# Fitting an antibody to a Bacteroidales SAD domain protein

The target is the threonyl/alanyl tRNA synthetase SAD domain-containing protein from Bacteroidales.

Target sequence: MGEKDYDPVMHTAEHLVNGTIARMLGCGRAFSTHIEKKKSKCDFRFPRNLTPEELERVEQTVNSQIAAKLGVRDELLSPDEAGARYSLERLPEGAESVRIVHIGDYDACPCIGSHVTNTAEIPPVSIISSDCTDGVLRVRFKFRKN

Starting antibody Fv, heavy and light variable domains: VH: QVQLVQSGAEVKKPGSSVKVSCKASGGFDPGFSISWVRQAPGQGLEWMGWIAVPIGITNYAQKFQGRVIITADESSNTAYMELNSLKSEDTAVYYCAKLPSPAFPYGSSSNDDDSAIWGQGTMVTVSS VL: DIVLTQTPLSLPVSLGDQASISCRSSQSLLESDENSFLHWYLQKPGQSPKLLIYKARYGASGVPDRFSGSGSGTDFTLKISRVEAEDLGVYFCSQEGLIGRTTFGAGTKLELK

Structure prediction before any mutation:
């Protein structure tokens, strides 16, 4: 399976936004993502939109993890080991190992793309907007400008 | 290791309310969540509802919708379950628990080998 | 809501016996982005439940390997290869979906003949 050609800074930011929303809403990780260098979006299964206060809380939480300067590392697990803790729906058929990308002790996700080595490399994130249609919550984000 | 410590046993009259507390030792990490589960004498386990802390999103079992209120206070690392309009059939042990969840990753602990943590239970007796 | 049906409700055994407990779901629990997972708990008298098996087949930390789980979809089984005195109590299956939604089976009491 070929590696996705994502910008590493935005790709790691996407893991933080995605993982934070999954943690805070209990909704699981995004089932669809669109990662671009300047702006990205994630789609979650969730029954309602988020309020401005809830979005602000997500943004604050993401930025606190960036400010904590967390190390970003990976590990290889067998599919059986990985299946005990992670969703494997994106794993290529016949794969002998699963790469897990860790952001400190905060987030862990199967992933094949490039990442930064520390969250200090990520500019602060701004959550632009969200909407919810037919049980799909879409959240849009970018890096904050000065 | 994270522990959930609940408030003590209570005796209540029909028609009144009870509020049980559940304190998380070591505090609430982002995305920490608590379910409330009860067990009537000689009966099985019954899920009442859940709260995602700190954001405050709740989900309640249909049976308890309108009677149960689940809240959390981040400053005291404590979740609460309030059950209103008590009846004799509400006599039970009430547990708070952090249950396994398909929404991962879980907490920040590197040695969290057990994906379920239960409080010690709180006996609530409803009698006239 | 999903209903979990356990059989048997009472399982008398002698120490050293093999034991098998069934849990049947009213709807398929096949794993997907939003599907729930099946778990097994043991509750000893006067204690809170303790997790034994998660995601149908994975042993929780510290659980002896004489406990095994199997099944998918609607039919799940917990097996104990050789029952020991510490294994006596009530076994519950459970399913947990997204946004905390959880269902429990009625329980199976494992007790001495």
């Amino acid at each position: 399976m070929g590696e996705k050609d994502y910008d590493p800074v935005m790709h790691t930011a996407e893991h933080l936004v995605n993982g934070t929303i999954a943690r805070m809403l209990g909704c699981g990780r995004a089932f669809s993502t669109h990662i671009e260098k300047k702006k990205s979006k994630c789609d979650f299964r969730f029954p309602r939109n988020l309020t401005p206060e809830e979005l602000e809380r997500v943004e604050q939480t993401v930025n606190s993890q960036i400010a904590a300067k967390l190390g970003v590392r990976d590990e290889l697990l067998s599919p059986d080991e990985a299946g005990a803790r992670y969703s494997l729906e994106r794993l290529p058929e016949g794969a002998e190992s699963v790469r897990i990308v860790h952001i400190g002790d905060y987030d862990a996700c199967p992933c094949i793309g490039s990442h930064v080595t520390n969250t200090a490399e990520i500019p602060p994130v701004s959550i632009i907007s969200s909407d919810c249609t037919d049980g799909v919550l879409r959240v849009r984000f970018k890096f904050r400008k000065n | 290791q994270v522990q959930l410590v609940q408030s003590g046993a209570e005796v209540k009259k029909p028609g009144s309310s009870v509020k049980v507390s559940c304190k998380a030792s070591g505090g609430f990490d982002p995305g920490f969540s608590i379910s409330w589960v009860r067990q009537a004498p000689g009966q099985g386990l019954e899920w009442m509802g859940w709260i995602a802390v700190p954001i405050g999103i709740t989900n309640y079992a249909q049976k308890f919708q309108g009677r149960v209120i689940i809240t959390a206070d981040e400053s005291s690392n404590t979740a609460y379950m309030e059950l209103n309009s008590l009846k004799s059939e509400d006599t039970a042990v009430y547990y708070c628990a952090k249950l396994p969840s398909p929404a991962f990753p879980y907490g920040s602990s590197s040695n969290d080998d057990d994906s379920a943590i239960w409080g010690q239970g709180t006996m609530v007796t409803v009698s006239s | 809501d999903i209903v979990l049906t356990q059989t048997p409700l009472s399982l008398p055994v002698s120490l050293g016996d093999q034991a098998s407990i069934s849990c049947r779901s009213s709807q398929s629990l096949l794993e997907s982005d939003e599907n729930s997972f099946l778990h097994w708990y043991l509750q000893k008298p006067g204690q809170s439940p303790k997790l034994l098996i998660y995601k149908a087949r994975y042993g929780a930390s510290g659980v002896p390997d004489r406990f095994s789980g199997s099944g998918s979809g609607t039919d799940f089984t917990l097996k104990i290869s050789r029952v020991e005195a510490e294994d006596l109590g009530v076994y519950f299956c459970s399913q947990e979906g997204l946004i905390g939604r959880t269902t429990f089976g009625a329980g199976t009491k494992l007790e001495l003949k």

Every structure here, and every gain, loss or standstill, is a computer prediction, not a measurement. Residues are numbered sequentially along each chain.

## 1. Heavy 110 and light 33

What happens when the starting design takes S to E at heavy position 110 (CDR-H3) and D to N at light position 33 (CDR-L1)? This candidate comes out behind in the prediction, so the start stays the best design so far. Light N33 packs on the target's E89 and its side chain hydrogen-bonds to the backbone of L91, where D33 only grazed E89. Heavy E110 finds no steady partner. The pose shifts, and heavy P30 loses its packing on T61 and Y106. That lost packing may outweigh the new polar contacts.

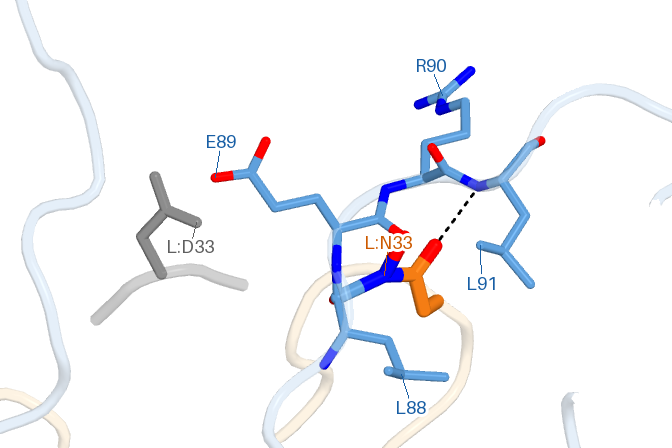
Light D to N at position 33, with target residues L88, E89, R90 and L91; old side chain gray, new one orange, target blue, and the old binder laid onto the new pose. Here and below, any dashes link polar atoms that lie close in one sampled model; the description keeps to bonds found in a majority of the models.

## 2. Heavy 52 and 105, light 58

Is there room for bulk at A to W at heavy position 52 (CDR-H2) and P to F at heavy position 105 (CDR-H3), alongside Y to H at light position 58 (CDR-L2)? The candidate underperforms in silico by a wide margin and is dropped. In the best design so far, the two heavy residues touch the target's M24 and R29 only lightly, while light Y58 packs on G83 and A84. The model finds no reliable arrangement for the variant, so its contacts cannot say which substitution is to blame.

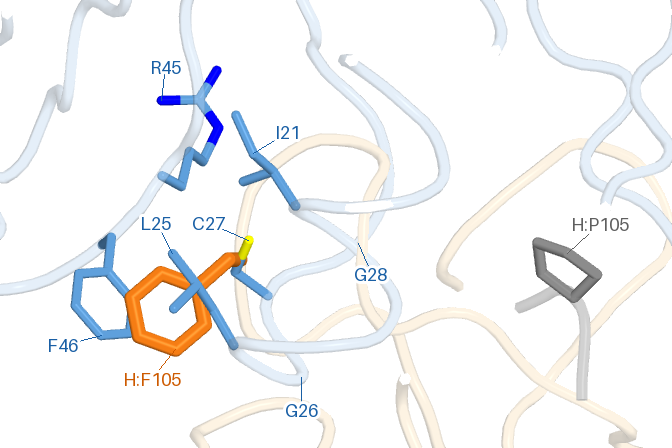
Heavy P to F at position 105, laid onto the earlier design's pose near target residues L25, G26, C27 and F46.

## 3. Heavy 104, light 34 and 55

Can the design take F to L at heavy position 104 (CDR-H3), E to S at light position 34 (CDR-L1) and K to E at light position 55 (CDR-L2)? Predicted affinity is far lower, and the best design so far is unchanged. Before the change, light K55 hydrogen-bonds through its side chain to the backbone of the target's G83. Swapping K for E reverses the charge there, a plausible cost, but without a trustworthy pose the three effects cannot be separated.

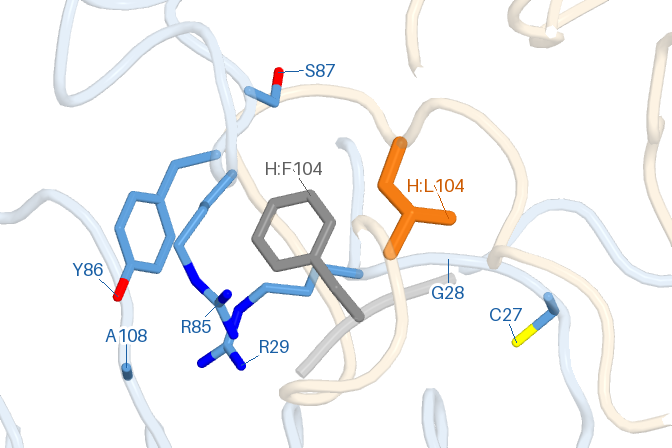
Heavy F to L at position 104, laid onto the earlier design's pose near target residues R29, R85, Y86 and A108.

## 4. Heavy 106, light 33 and 34

What do Y to W at heavy position 106 (CDR-H3), D to P at light position 33 and E to R at light position 34 do together? They are predicted to diminish binding, and none is kept. Heavy W106 does gain packing on the target's R23, which Y106 did not touch steadily. But the pose moves: heavy P30 leaves T61, heavy I57 leaves F46 and light L98 leaves C27. The new contact probably does not repay those losses.

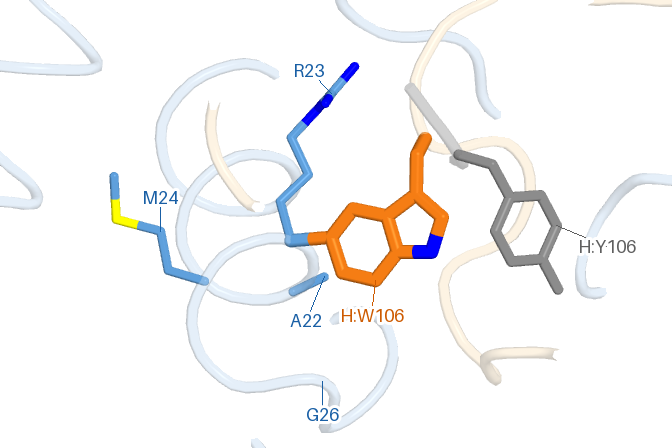
Heavy Y to W at position 106, with target residues A22, R23, M24 and G26.

## 5. Light 34 and 99

How much does a small trim matter, with I to V at light position 99 (CDR-L3) beside E to R at light position 34? Very little: the candidate is predicted to bind about as well as the best design so far, which stays in place. Light V99 keeps the backbone hydrogen bond with the target's G26 and the packing on F46, losing only P47. R34 merely brushes E89. V is slightly smaller than I but just as hydrophobic, which may explain the standstill.

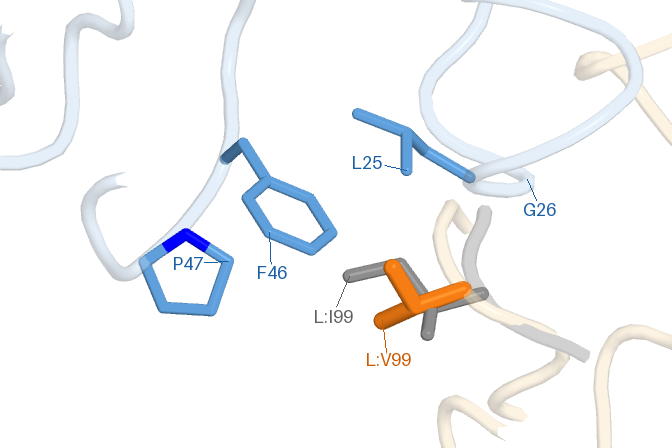
Light I to V at position 99, with target residues L25, G26, F46 and P47.

## 6. Heavy 103 and 104

Does polarity help in CDR-H3, with A to S at heavy position 103 and F to Q at heavy position 104? This pair comes out behind in the prediction and is not carried forward. The new side chains do find partners: S103 hydrogen-bonds to the backbone of the target's R85, Y86 and S87, and Q104 hydrogen-bonds to R29. In exchange, position 103 gives up G26, and the shifted pose costs heavy I57 its packing on F46. More hydrogen bonds do not guarantee a better prediction.

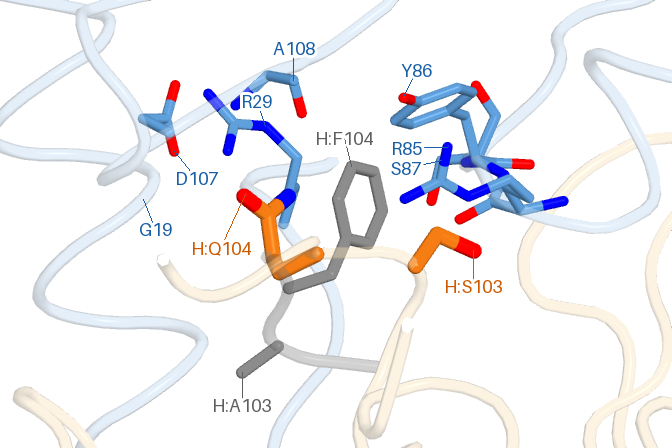
Heavy A to S at position 103 and F to Q at position 104, with target residues R29, R85, Y86 and S87 and the old binder laid onto the new pose.

## 7. Heavy 106, light 55 and 98

What follows from Y to Q at heavy position 106, K to Q at light position 55 and L to M at light position 98 (CDR-L3)? Predicted affinity is lower, so the best design so far stands. Light Q55 still hydrogen-bonds to the target's backbone, now at A84 instead of G83, and M98 adds R45 to its packing on C27. Elsewhere, heavy I57 loses F46, heavy A103 loses G26 and light Y58 loses G83. The damage seems to lie in this wider loosening.

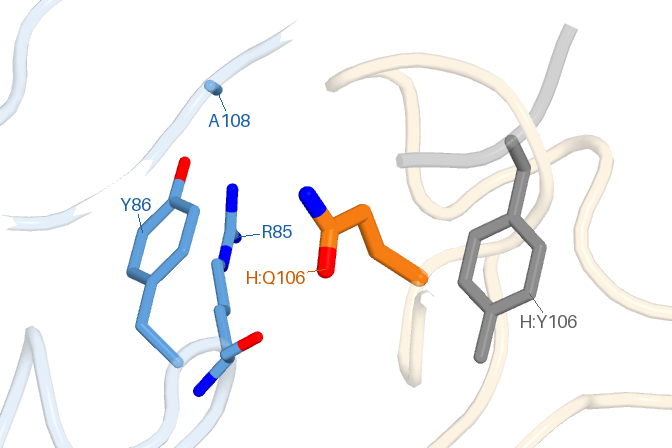
Heavy Y to Q at position 106, with target residues R85, Y86 and A108 and the old binder laid onto the new pose.

## 8. Heavy 104 and light 99

Can the loops accept F to G at heavy position 104 and I to P at light position 99? The candidate underperforms in silico and is set aside. Heavy G104 has no side chain with which to reach the target. Light P99 packs on C27 but loses both the backbone hydrogen bond with G26 and the packing on F46 and P47. Proline is rigid and limited in backbone hydrogen bonding, so it is probably a poor fit here, though G104 may share the cost.

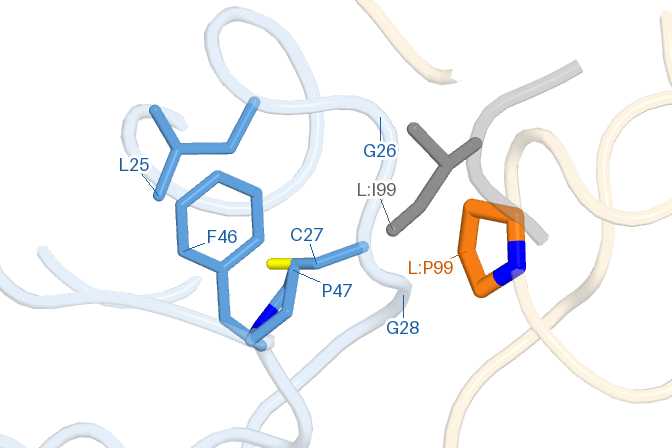
Light I to P at position 99, with target residues G26, C27, F46 and P47.

## 9. Heavy 103, light 54 and 57

What if A becomes F at heavy position 103, Y becomes F at light position 54 (framework) and R becomes Q at light position 57 (CDR-L2)? The candidate falls far behind in the prediction, and the best design so far holds. Light R57 had formed a salt bridge with the target's D80, which uncharged Q cannot do. That is a likely part of the loss, but the model offers no dependable pose, and the other two substitutions may matter as much.

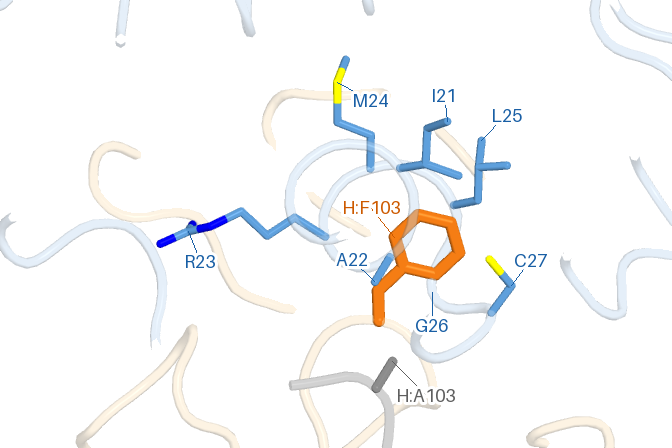
Heavy A to F at position 103, laid onto the earlier design's pose near target residues R23, L25, G26 and C27.

## 10. Heavy 104 and light 54

Do F to M at heavy position 104 and Y to R at light position 54 suit the interface? Together they are predicted to diminish binding severely, and neither is retained. Light Y54 had packed on the target's small A84; R replaces its aromatic ring with a flexible, charged chain, which may suit that spot poorly. Again the predicted pose is too uncertain to apportion the loss.

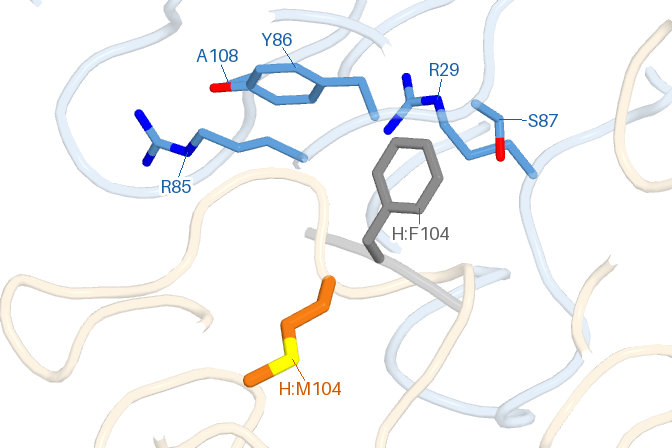
Heavy F to M at position 104, with target residues R29, R85, Y86 and A108.

## 11. Light 54 and 58

What do the two light-chain tyrosines contribute when Y54 becomes A and Y58 becomes R? Predicted affinity drops sharply, and the best design so far keeps both tyrosines. They had packed side by side on the target, Y54 on A84 and Y58 on G83 and A84. The candidate removes both aromatic rings, so lost packing is a reasonable suspicion, though no firm pose confirms it.

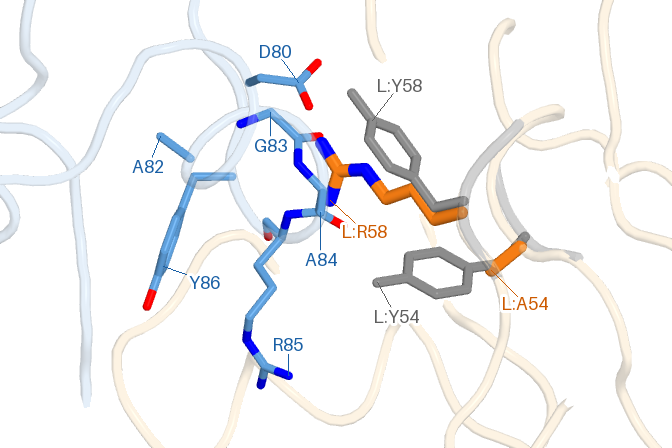
Light Y to A at position 54 and Y to R at position 58, laid onto the earlier design's pose near target residues D80, G83 and A84.

## 12. Heavy 107 and 108, light 58

Can the end of CDR-H3 change shape, with G to L at heavy position 107 and S to P at heavy position 108, plus Y to H at light position 58? The candidate is far behind in the prediction and goes no further. Heavy G107 had used its backbone to hydrogen-bond to the target's R23. A bulkier L and a rigid P may disturb that stretch, but the pose is unreliable and H58 is a further suspect.

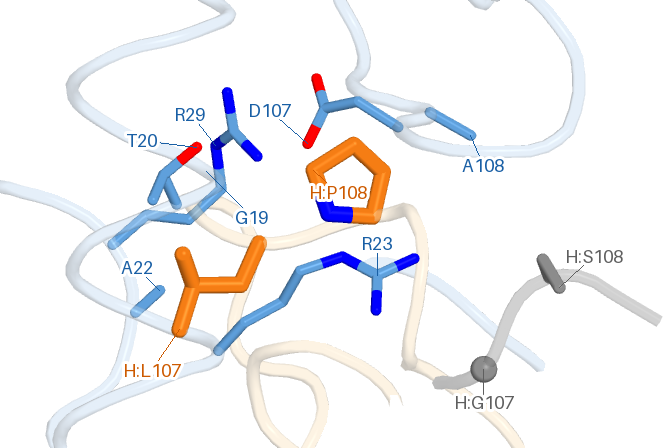
Heavy G to L at position 107 and S to P at position 108, laid onto the earlier design's pose near target residues R23, R29 and D107.

## 13. Heavy 30, 55 and 106

What do three hydrophobic replacements do: P to I at heavy position 30 (CDR-H1), I to F at heavy position 55 (CDR-H2) and Y to I at heavy position 106? This candidate comes out ahead in the prediction and becomes the best design so far. F55 now packs on the target's R23, M24, R57 and T61, and I106 gains a backbone hydrogen bond with R85. I30 keeps its backbone bond to R23. The salt bridge between heavy E74 and R57 is lost, yet the broader hydrophobic contact probably compensates. The three shares cannot be separated.

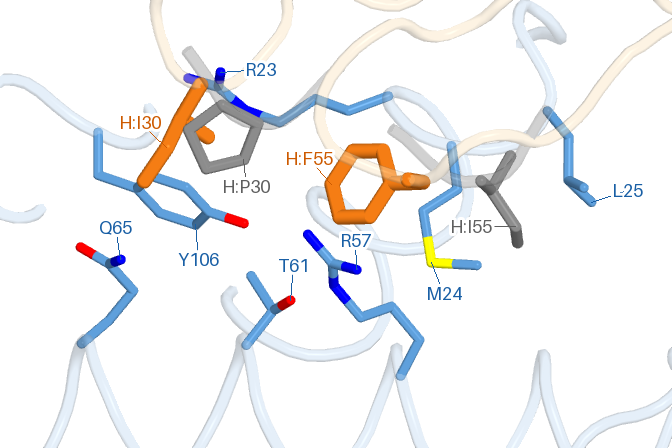
Heavy P to I at position 30 and I to F at position 55, with target residues R23, M24, R57, T61 and Y106.

## 14. Light 33 and 58

With that new design as the base, what do D to Y at light position 33 and Y to Q at light position 58 bring? They underperform in silico, and the base is kept. Y33 gains a backbone hydrogen bond with the target's S87, but Q58 only skims G83, where Y58 had packed and hydrogen-bonded. Light E34 also loses its salt bridge with R90, and K55 its bond to G83. The weakened light-chain grip is the likely cause.

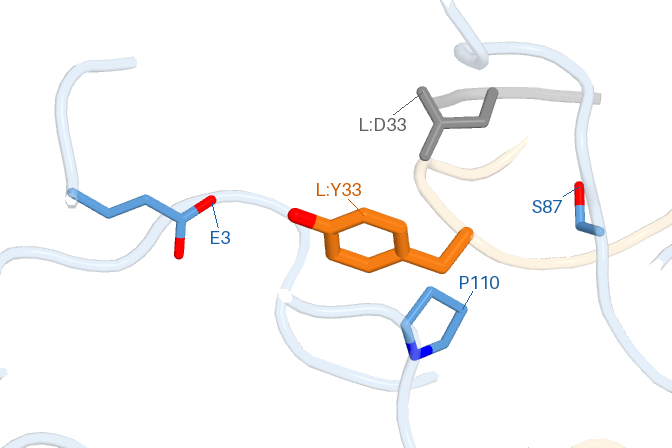
Light D to Y at position 33, with target residues E3, S87 and P110 and the old binder laid onto the new pose.

## 15. Heavy 54 and 104, light 34

How does the design respond to P to A at heavy position 54 (CDR-H2), F to Q at heavy position 104 and E to G at light position 34? It outperforms its predecessor in silico, and all three substitutions are carried forward. A54 packs on the target's M24 and keeps the backbone hydrogen bond to R57, Q104 still packs on R23, and F55 extends to L25 and E54. G34 gives up the salt bridge with R90, so that bridge seems dispensable. Which substitution helps most is unknown.

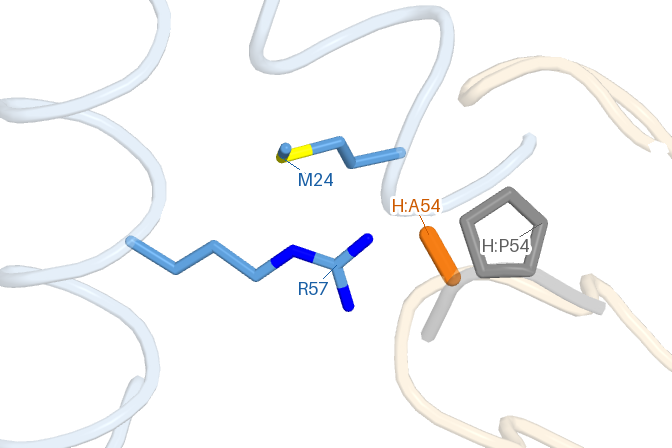
Heavy P to A at position 54, with target residues M24 and R57 and the old binder laid onto the new pose.

## 16. Heavy 113 and light 99

What do D to Y at heavy position 113 (CDR-H3) and I to L at light position 99 add? The pair is predicted to boost binding, and this candidate becomes the best design so far. D113 had no steady contact; Y113 packs on the target's R85, Y86 and S87, and its side chain hydrogen-bonds to the backbone of S87. L99 loses the backbone bond with G26 but packs on C27, F46 and P47. The large new contact at 113 is a plausible source of the gain, though L99 may contribute.

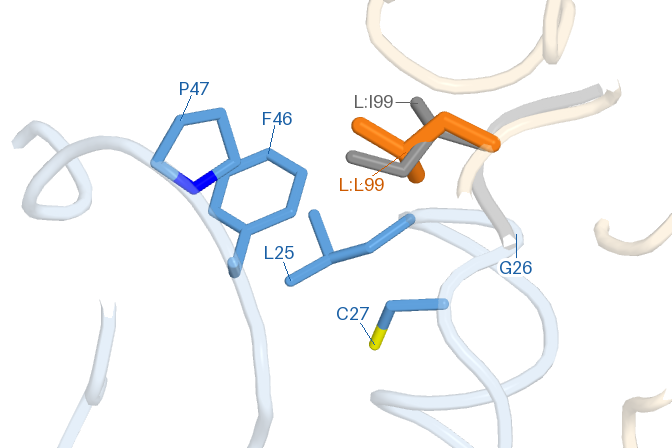
Light I to L at position 99, with target residues G26, C27, F46 and P47.

## 17. Heavy 111 and 113

Does position 113 need its aromatic ring, if Y becomes V there while N becomes H at heavy position 111 (CDR-H3)? The prediction barely moves, so the best design so far is kept. V113 packs only on the target's R85, losing Y86, S87 and the hydrogen bond, while H111 touches R85 as lightly as N111 did. The contacts do not explain why so much can go at so little predicted cost.

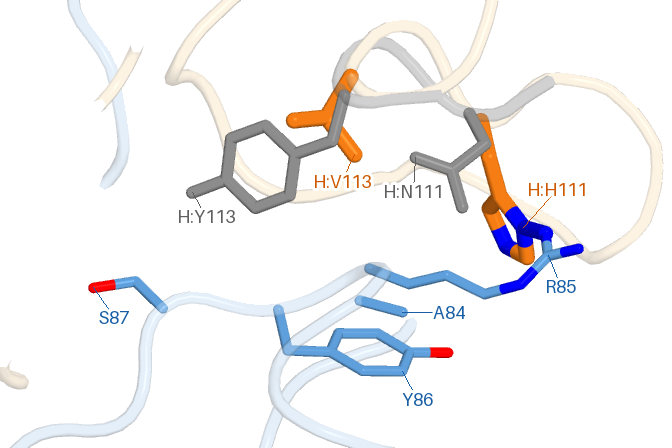
Heavy N to H at position 111 and Y to V at position 113, with target residues R85, Y86 and S87.

The overall best is therefore the candidate with heavy Y113 and light L99, predicted to bind far better than the start.

Final design, heavy and light variable domains: VH: QVQLVQSGAEVKKPGSSVKVSCKASGGFDIGFSISWVRQAPGQGLEWMGWIAVAFGITNYAQKFQGRVIITADESSNTAYMELNSLKSEDTAVYYCAKLPSPAQPIGSSSNDYDSAIWGQGTMVTVSS VL: DIVLTQTPLSLPVSLGDQASISCRSSQSLLESDGNSFLHWYLQKPGQSPKLLIYKARYGASGVPDRFSGSGSGTDFTLKISRVEAEDLGVYFCSQEGLLGRTTFGAGTKLELK

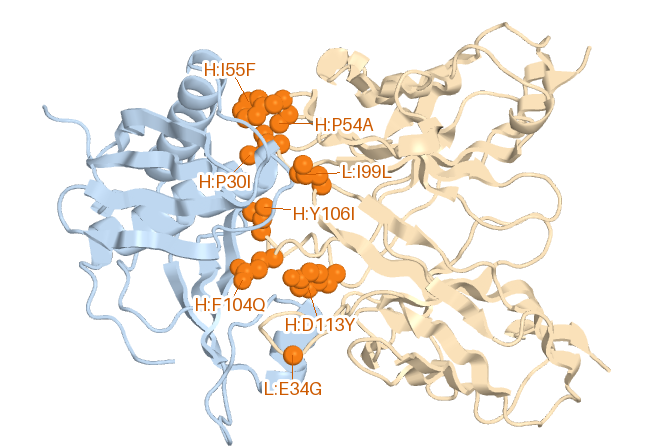
The whole final complex, target pale blue and binder pale orange, with the side chains that differ from the start as orange spheres.

## What this target wants from a binder

The predictions favor a hydrophobic heavy-chain surface against the target's M24, L25 and R57: I at 30, A at 54, F at 55 and I at 57. In CDR-H3, I at 106 and Y at 113 appear in the best design, but V at 113 scores about as well in company with H111, so the ring is not proven essential. Position 104 accepts Q in one setting but not in another.

On the light chain, the predictions favor keeping Y54 and Y58 against G83 and A84, K55 for its hydrogen bonds to the target's backbone, and R57 for its salt bridge with D80. Every replacement tried at these four positions came out behind, though always alongside other substitutions. Position 99 suits a hydrophobic side chain such as I, V or L, which can reach F46; P looks risky. Position 34 is permissive, since G is in the best design.

What to avoid, with the same caution about combined edits, is trading the light-chain tyrosines for polar or charged residues, reversing the charge at K55, or forcing bulk or rigidity into heavy 107 and 108. New hydrogen bonds are also a poor bargain, in these predictions, when the shift that brings them loosens packing elsewhere.